# Fitting a nanobody to an ImmA/IrrE protease

A surface that mixes oily side chains with charged ones poses a chemical problem: a binder has to cover the oily parts without stranding polar groups away from water or a hydrogen-bond partner. The site on this ImmA/IrrE family metallo-endopeptidase from *Listeria monocytogenes* was such a mixture, with aromatic rings and glutamates spread over helices and loops. Every structure and binding effect described here was a computational prediction, not a measurement.

Target sequence: MEMSEYIQQQIKKLVNIHETRNPFIIAKEKRILVLKEDLGEVYGYYNRVNRIKMIHLNNRFPEERQLFTCAHELCHALIHHDENTPQLSKQTIVSEWKVEKEANYFATQLLIDESHLEHYIDTIDKIISFYGLPEEMKKYL

Starting nanobody (VHH): QVQLQESGGGLVQPGGSLRLSCAASGTIFFSPVMGWYRQAPGKERELVASIIYGVGTYYAESVEGRFTISRDNVKNTLYLQMNSLKPEDTAMYYCRDNLNLSWGQGTQVTVSS

Backbone model:
């Protein structure tokens, strides 16, 4: 099974079980701690301490960036939990590293629900704006 | 969970006005798309208006120029100002939060003489 197909199946299960696309709510229901703190220039990261999964978000960034970052790190918590994953930042958001590309794909697939179609939005730039996504996510559309 | 509660519906004569409110409560986080839908008896639920981050506002053709959607981020409240109401606007009106897949319970608007 291709990893992109696997990610799509996992998102379908998550949305069905949790009845939401909100990564903060999914994290809470999966007993993943979400911590908001000043992380300098880092958007966020995932780590595990004493078997407790944690997503760390930078409260210096706008809410739409925190939303995307939470969805990105949620992928690490659910799919990459035994792997070393990098911190997300302006520099690493465009990383070609496999786990980062998968987390970016996961975040876009979770946050895009096709409701933009009801609004007759069909260009990539407008879709990115509609969901509040980073511009770097255009290549995953 | 995000909970949505609509209010402000009622009975009004043709040409009248109503202002609907949708208060959001619970664990509130940024939601890029919020909107109003309506469902008349025997019909499917239809989109009326939305506020969309990065795009602005959207209105269904049937209400454009008569309805105005707005959002108060401090109060976490979505509004729909409905002017020049017509009998065909009679419906149950629902608030929607797309990210959270949340619906309110609805508020009835009835336009009749």
């Amino acid at each position: 099974m291709e990893m992109s197909e696997y990610i799509q199946q996992q998102i379908k299960k998550l949305v069905n079980i949790h009845e939401t696309r909100n990564p903060f709510i999914i994290a809470k229901e999966k007993r993943i701690l979400v911590l908001k703190e000043d992380l300098g220039e880092v958007y966020g990261y995932y780590n595990r301490v004493n078997r407790i999964k944690m997503i760390h978000l930078n409260n210096r960034f706008p809410e739409e960036r925190q939303l995307f970052t939470c969805a990105h790190e949620l992928c690490h918590a659910l799919i990459h939990h035994d792997e070393n994953t990098p911190q997300l930042s302006k520099q690493t958001i465009v990383s070609e590293w496999k786990v980062e590309k998968e987390a970016n794909y996961f975040a876009t697939q979770l946050l895009i629900d096709e409701s933009h179609l009801e609004h007759y939005i069909d260009t990539i730039d407008k879709i990115i704006s509609f969901y509040g996504l980073p511009e770097e996510m255009k290549k995953y559309l | 969970q995000v909970q949505l509660q609509e209010s402000g519906g009622g009975l009004v004569q043709p040409g009248g006005s109503l202002r609907l409110s949708c208060a959001a409560s619970g664990t509130i986080f940024f939601s890029p798309v919020m909107g109003w839908y309506r469902q008349a008896p025997g019909k499917e639920r239809e989109l009326v208006a939305s506020i969309i981050y990065g795009v602005g506002t959207y209105y269904a053709e049937s209400v454009e120029g008569r309805f105005t959607i707005s959002r108060d981020n401090v109060k976490n409240t979505l509004y729909l100002q409905m002017n020049s109401l017509k009998p065909e606007d009679t419906a149950m009106y629902y608030c929607r939060d797309n990210l959270n897949l949340s619906w309110g319970q609805g508020t009835q608007v009835t336009v009749s003489s």

Numbering is sequential along each chain, with no antibody scheme. In the starting model, the binder's CDR1 loop lay against target Phe24, Glu63, Glu64 and Leu67. CDR2 and the nearby framework covered target Glu118, His119 and Phe130, while CDR3 ran alongside target Thr20 to Asn22. A script chose the replacements, and each design was built from and compared with the incumbent, the best design so far.

## The CDR1 aromatics and CDR2

The first design, F29D with F30P, was predicted to be severely damaging. Binder Phe29 had rested on target Phe24, and Phe30 on target Glu63, Glu64 and Leu67; now no reliable binding pose emerged. A carboxylate and a backbone-constraining proline were probably poor substitutes for broad rings beside this partly acidic patch.

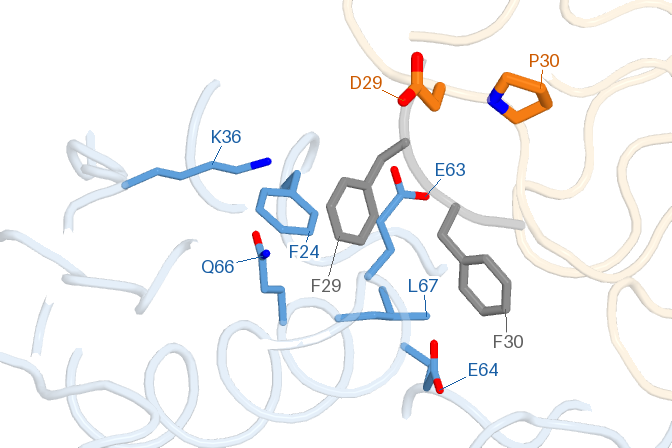
F29D and F30P laid onto the earlier pose near target Phe24, Glu63 and Leu67, with old side chains gray, new ones orange and target residues blue. Dashes in these pictures mark polar contacts in a single prediction; the description keeps to bonds found in a majority of the models.

Pairing F29D with S50T was also predicted to be very damaging. Binder Ser50 had hydrogen-bonded to target His119, but the variant could not be placed with confidence. Threonine keeps a hydroxyl and adds a methyl group, whose cost could not be separated from that of the aspartate.

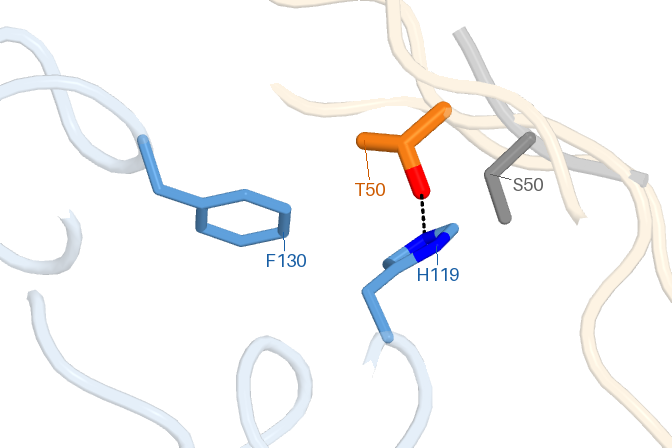
S50T beside target His119 and Phe130.

For F30L with S50P, the prediction was again strongly damaging, and the complex was uncertain. Leucine offered less surface to target Glu63, Glu64 and Leu67, while proline removed the hydroxyl facing target His119 and may have distorted the binder's strand.

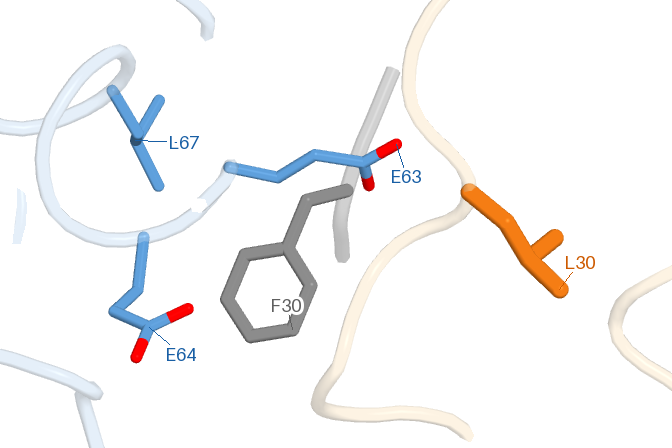
F30L laid onto the earlier pose, with target Glu63, Glu64 and Leu67.

Pairing F29L with G54H was predicted to be advantageous. Binder Leu29 kept the contact with target Phe24 and added target Ile25. Where binder Gly54 had had no steady partner, His54 lay against target Glu64 and hydrogen-bonded to it, a natural match of donor and carboxylate. Binder Tyr53 lost its own bond to that glutamate, and binder Leu99 gained a backbone hydrogen bond with target Asn22. Either replacement could have supplied the benefit, and both were carried into the new incumbent.

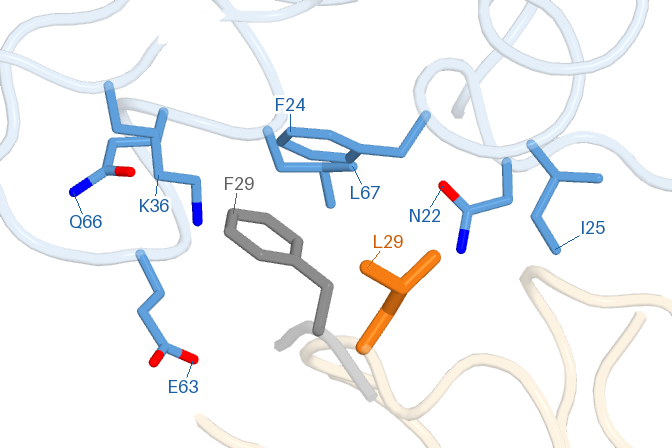
F29L among target residues including Phe24 and Ile25.

## Position 58 and the CDR3 loop

Y58S with N98S came next and was predicted to be highly damaging. Binder Tyr58 had covered target His119 and Tyr120, and Asn98 had hydrogen-bonded to target Ser115. The serines, apparently too short, only grazed the target. Binder Leu29 also left target Phe24, and the backbone bond to target Asn22 disappeared.

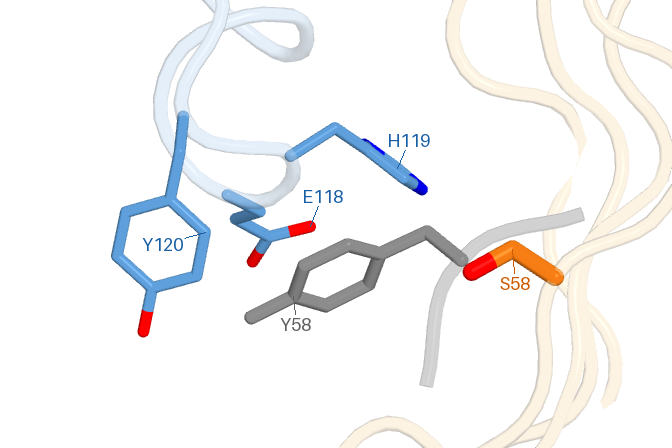
Y58S facing target Glu118, His119 and Tyr120.

A strongly damaging prediction followed for L99F with N100V. Binder Phe99 kept the leucine's packing partners and reached target Leu111, but lost the backbone pairing with target Arg21 and Asn22. Binder Val100 could not replace the asparagine's hydrogen bond to target Asn22. Although binder Val2 picked up target Ile25, contacts thinned around target Glu118 to Tyr120. Extra hydrophobic contact seemed a poor trade for the hydrogen bonds.

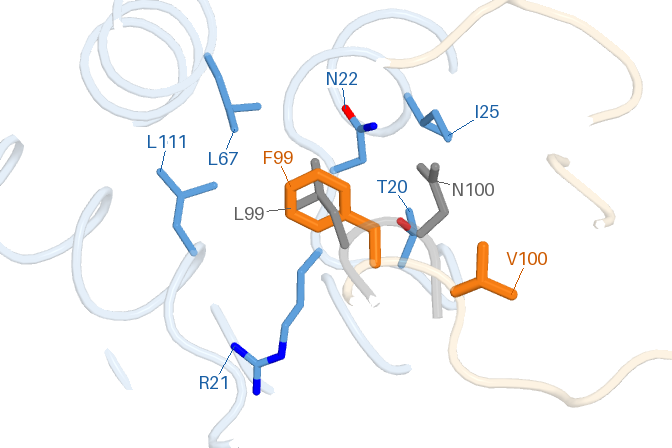
L99F and N100V near target Arg21, Asn22, Leu67 and Leu111.

The design carrying Y58W and N98G was predicted to be very damaging. Despite its size, binder Trp58 kept target His119 but not Tyr120, and Gly98 gave up the bond to target Ser115. Binder Leu47 lost target Glu118, and the backbone bond to target Asn22 went too, perhaps because glycine loosened CDR3.

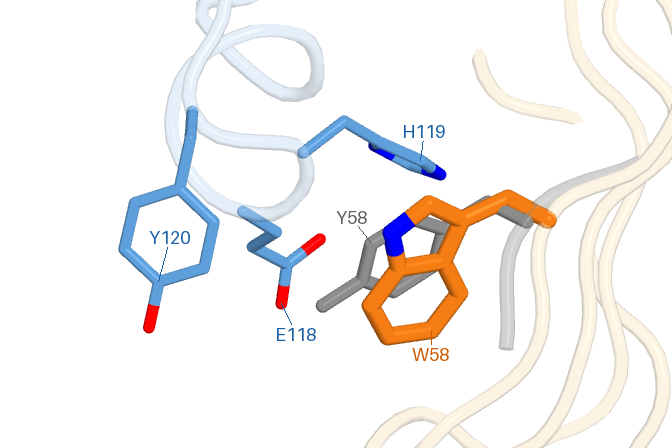
Y58W beside target Glu118, His119 and Tyr120.

Y58I with N98L was likewise predicted to be severely damaging. No dependable pose remained, so the contacts could not show why. Chemically, the pair removed both the ring against target His119 and Tyr120 and the amide bonded to target Ser115.

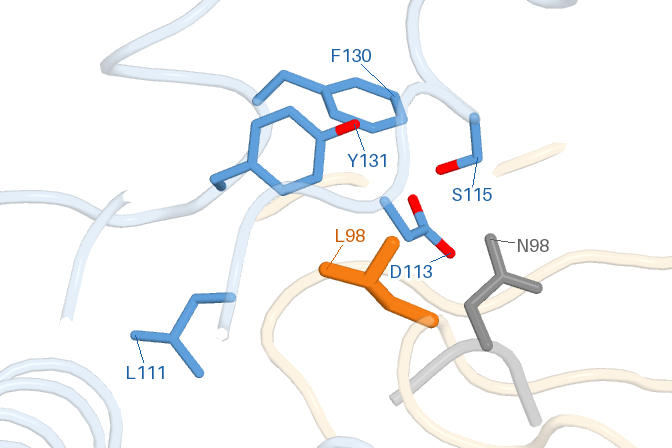
N98L near target Asp113, Ser115 and Phe130.

## The acidic patch and its flanks

F30Y with Y58A was predicted to be tolerated, about level with the incumbent, which stayed. Binder Tyr30 kept target Glu63 and Leu67, exchanged target Glu64 for Phe24 and Gln66, and hydrogen-bonded to target Lys36 and Gln66. Binder Leu29 shifted from target Phe24 to Glu63. Meanwhile, binder Ala58 scarcely reached target His119, and Leu47 lost target Glu118. A gain at one end of the interface may have offset a loss at the other.

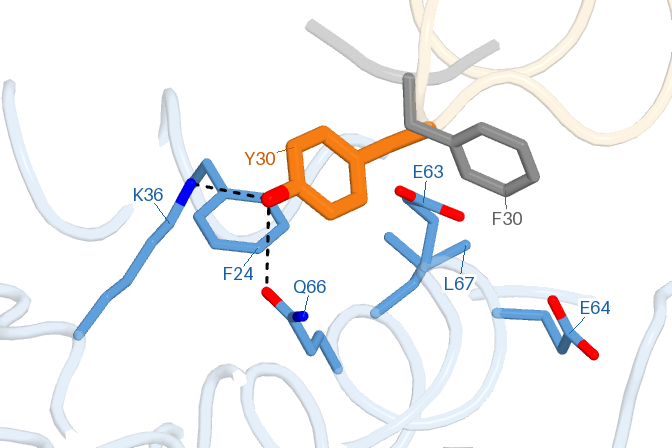
F30Y with target Phe24, Lys36, Glu63, Gln66 and Leu67.

The prediction for H54N with N100T was damaging. Binder His54's hydrogen bond to target Glu64 and Asn100's to target Asn22 gave way to glancing contacts, and the bond to target Ser115 was also lost. New contacts, including a backbone bond from binder Leu101 to target Glu19, apparently did not compensate. Both new residues were polar, suggesting that reach and geometry mattered too.

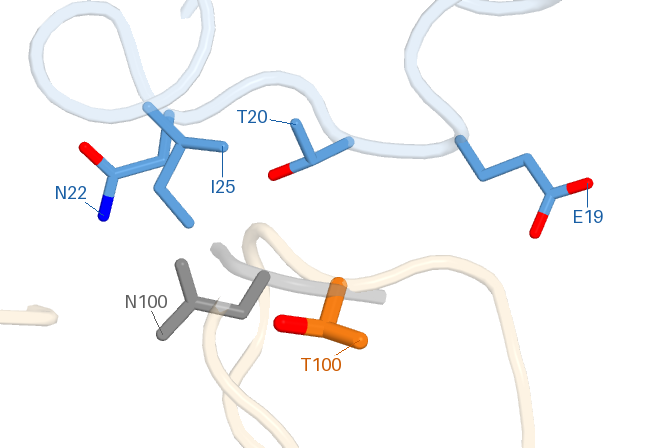
N100T near target Glu19, Thr20 and Asn22.

## Around target His119 and Ser115

Together, S50M and Y53L were predicted to be highly damaging. Binder Ser50 had bonded to target His119 and Tyr53 had leaned on target Glu64; the variant had no trustworthy placement. Methionine lacks the hydroxyl and may not have fitted the serine's space.

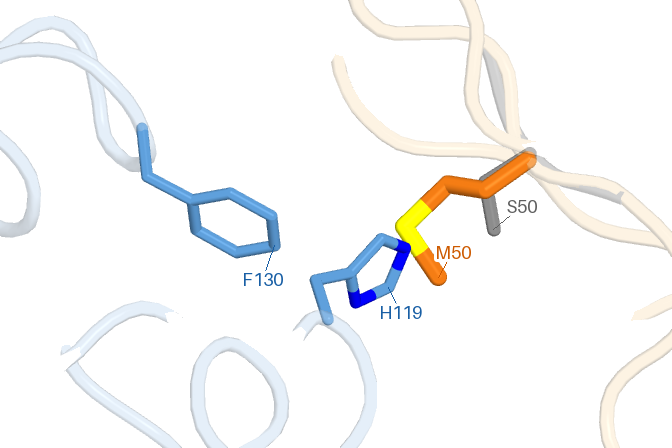
S50M laid onto the earlier pose, beside target His119 and Phe130.

S50G with Y58F also drew a severely damaging prediction, with the pose unresolved. Each replacement removed a hydroxyl from a residue touching target His119. Since a design with alanine at binder position 58 had been tolerated, suspicion fell more on the glycine, though it was not tested alone.

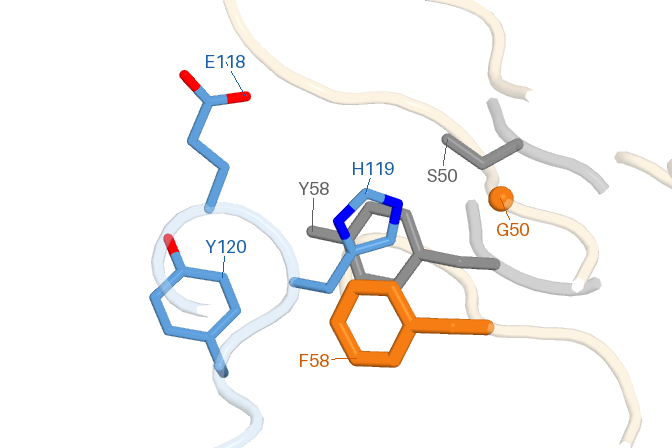
Y58F and S50G near target Glu118, His119 and Tyr120.

In CDR3, N98R with N100H was predicted to be very damaging. The binder's asparagines had hydrogen-bonded to target Ser115 and Asn22. Their bulkier successors may have been unable to match that geometry, but there was no credible complex in which to check.

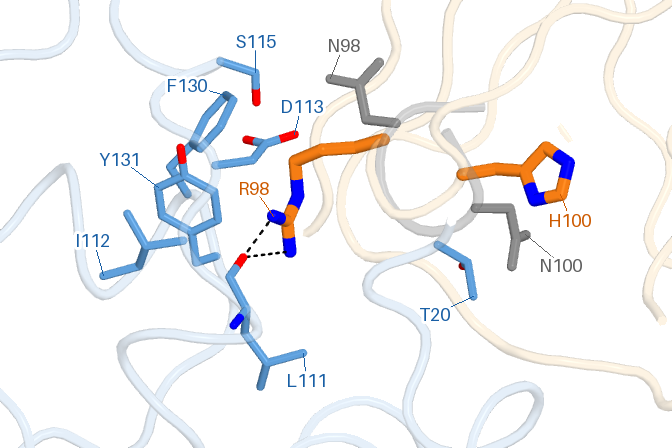
N98R and N100H among target residues including Thr20, Asp113 and Ser115.

## Across the three binding loops

F30Y with Y53R was predicted to be advantageous. Binder Tyr30 again added hydrogen bonds to target Lys36 and Gln66, which phenylalanine's side chain could not make, while its ring met target Phe24, Glu63 and Leu67. Binder Leu29 moved from target Phe24 to Glu63, and Pro32 gained contact with target Tyr131.

Binder Arg53 only brushed target Glu63 and Glu64, whereas Tyr53 had rested on the latter. Its positive charge may have suited the acidic surroundings, so the credit could not go to Tyr30 alone. Both replacements entered the new incumbent.

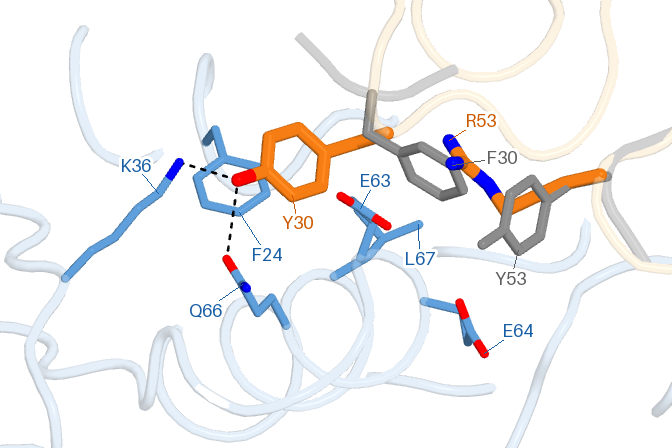
F30Y and Y53R near target Lys36, Glu63, Glu64 and Gln66.

Combining S50F with R53Y was predicted to be strongly damaging, and left no convincing pose. Binder Arg53 had made only light contact, and tyrosine there had been compatible with earlier complexes. The likelier cause was a bulky ring replacing the serine bonded to target His119.

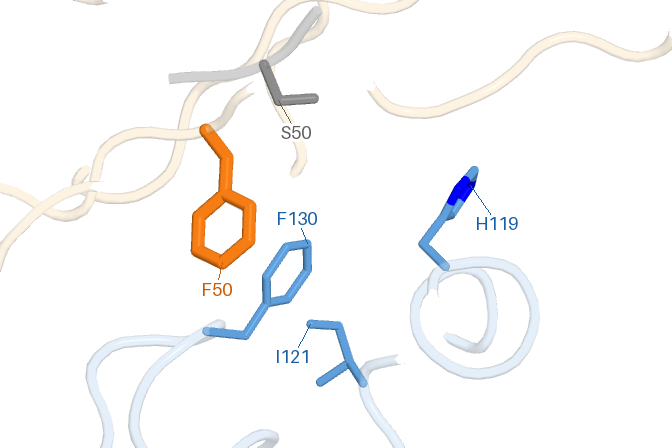
S50F beside target His119, Ile121 and Phe130.

For I52L with L99T, the predicted effect was severely damaging. Binder Ile52 had sat against target His119 and Phe130, while Leu99 had touched target Leu67 and bonded through its backbone to target Thr20, Arg21 and Asn22. Altered side-chain branching could have disturbed either fit, but the new complex was too uncertain to tell.

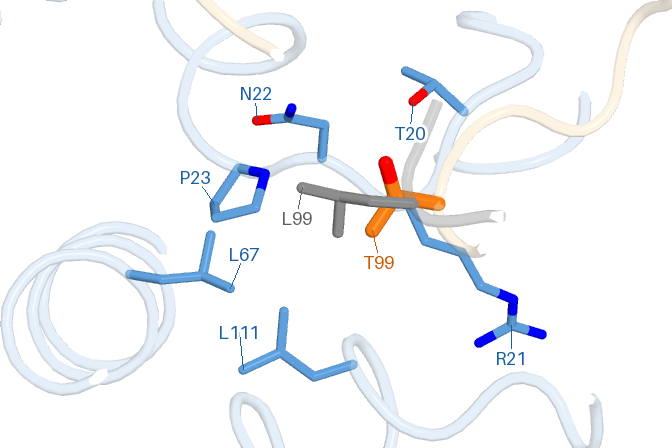
L99T near target Thr20, Arg21, Asn22 and Leu67.

Y30R with S50N was predicted to be highly damaging and could not be positioned reliably. Arginine removed the ring at binder position 30 and would have brought positive charge near target Lys36. Asparagine, although polar, may not have reproduced serine's short link to target His119.

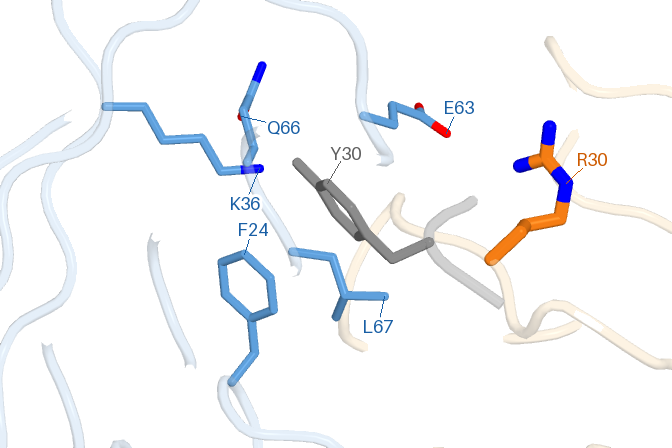
Y30R with target Phe24, Lys36, Gln66 and Leu67.

## The whole interface

The best design carried F29L, F30Y, Y53R and G54H. Together these were predicted to be strongly advantageous over the start, with a confidently modelled interface.

Final nanobody: QVQLQESGGGLVQPGGSLRLSCAASGTILYSPVMGWYRQAPGKERELVASIIRHVGTYYAESVEGRFTISRDNVKNTLYLQMNSLKPEDTAMYYCRDNLNLSWGQGTQVTVSS

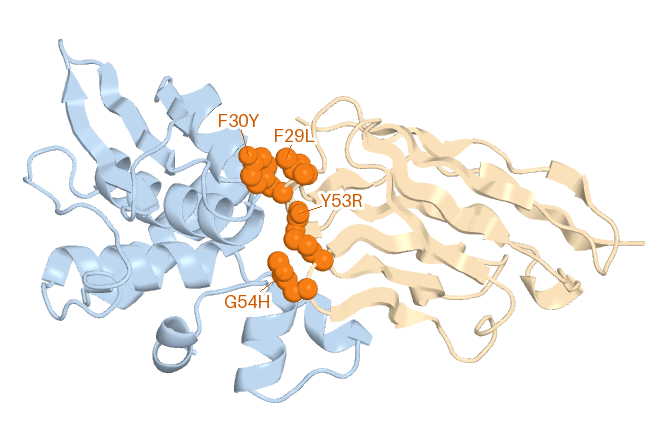
The final complex, with the target pale blue, the binder pale orange and the side chains changed by F29L, F30Y, Y53R and G54H as orange spheres.

The predictions favored an aromatic ring at binder position 30, particularly tyrosine, which covered target Phe24 and Leu67 while bonding to target Lys36 and Gln66. They also favored leucine at binder position 29, with arginine at 53 and histidine at 54 near target Glu64, although these gains all came in pairs.

Around target Glu118, His119 and Phe130, the favored binder kept Tyr37, Leu47, Ile52 and the small hydrogen-bonding Ser50. It kept Tyr58 too, though alanine was tolerated there alongside Tyr30. In CDR3, binder Leu99 supplied backbone pairing and Asn100 an amide for target Asn22. Binder Asn98 also looked worth keeping, even though its bond to target Ser115 was not among the final contacts.

The predictions argued against aspartate at binder position 29, a nonaromatic residue at 30, and replacing Ser50 or the Asn98 to Asn100 stretch. None of these changes was tested alone, but every design containing one was predicted to be damaging.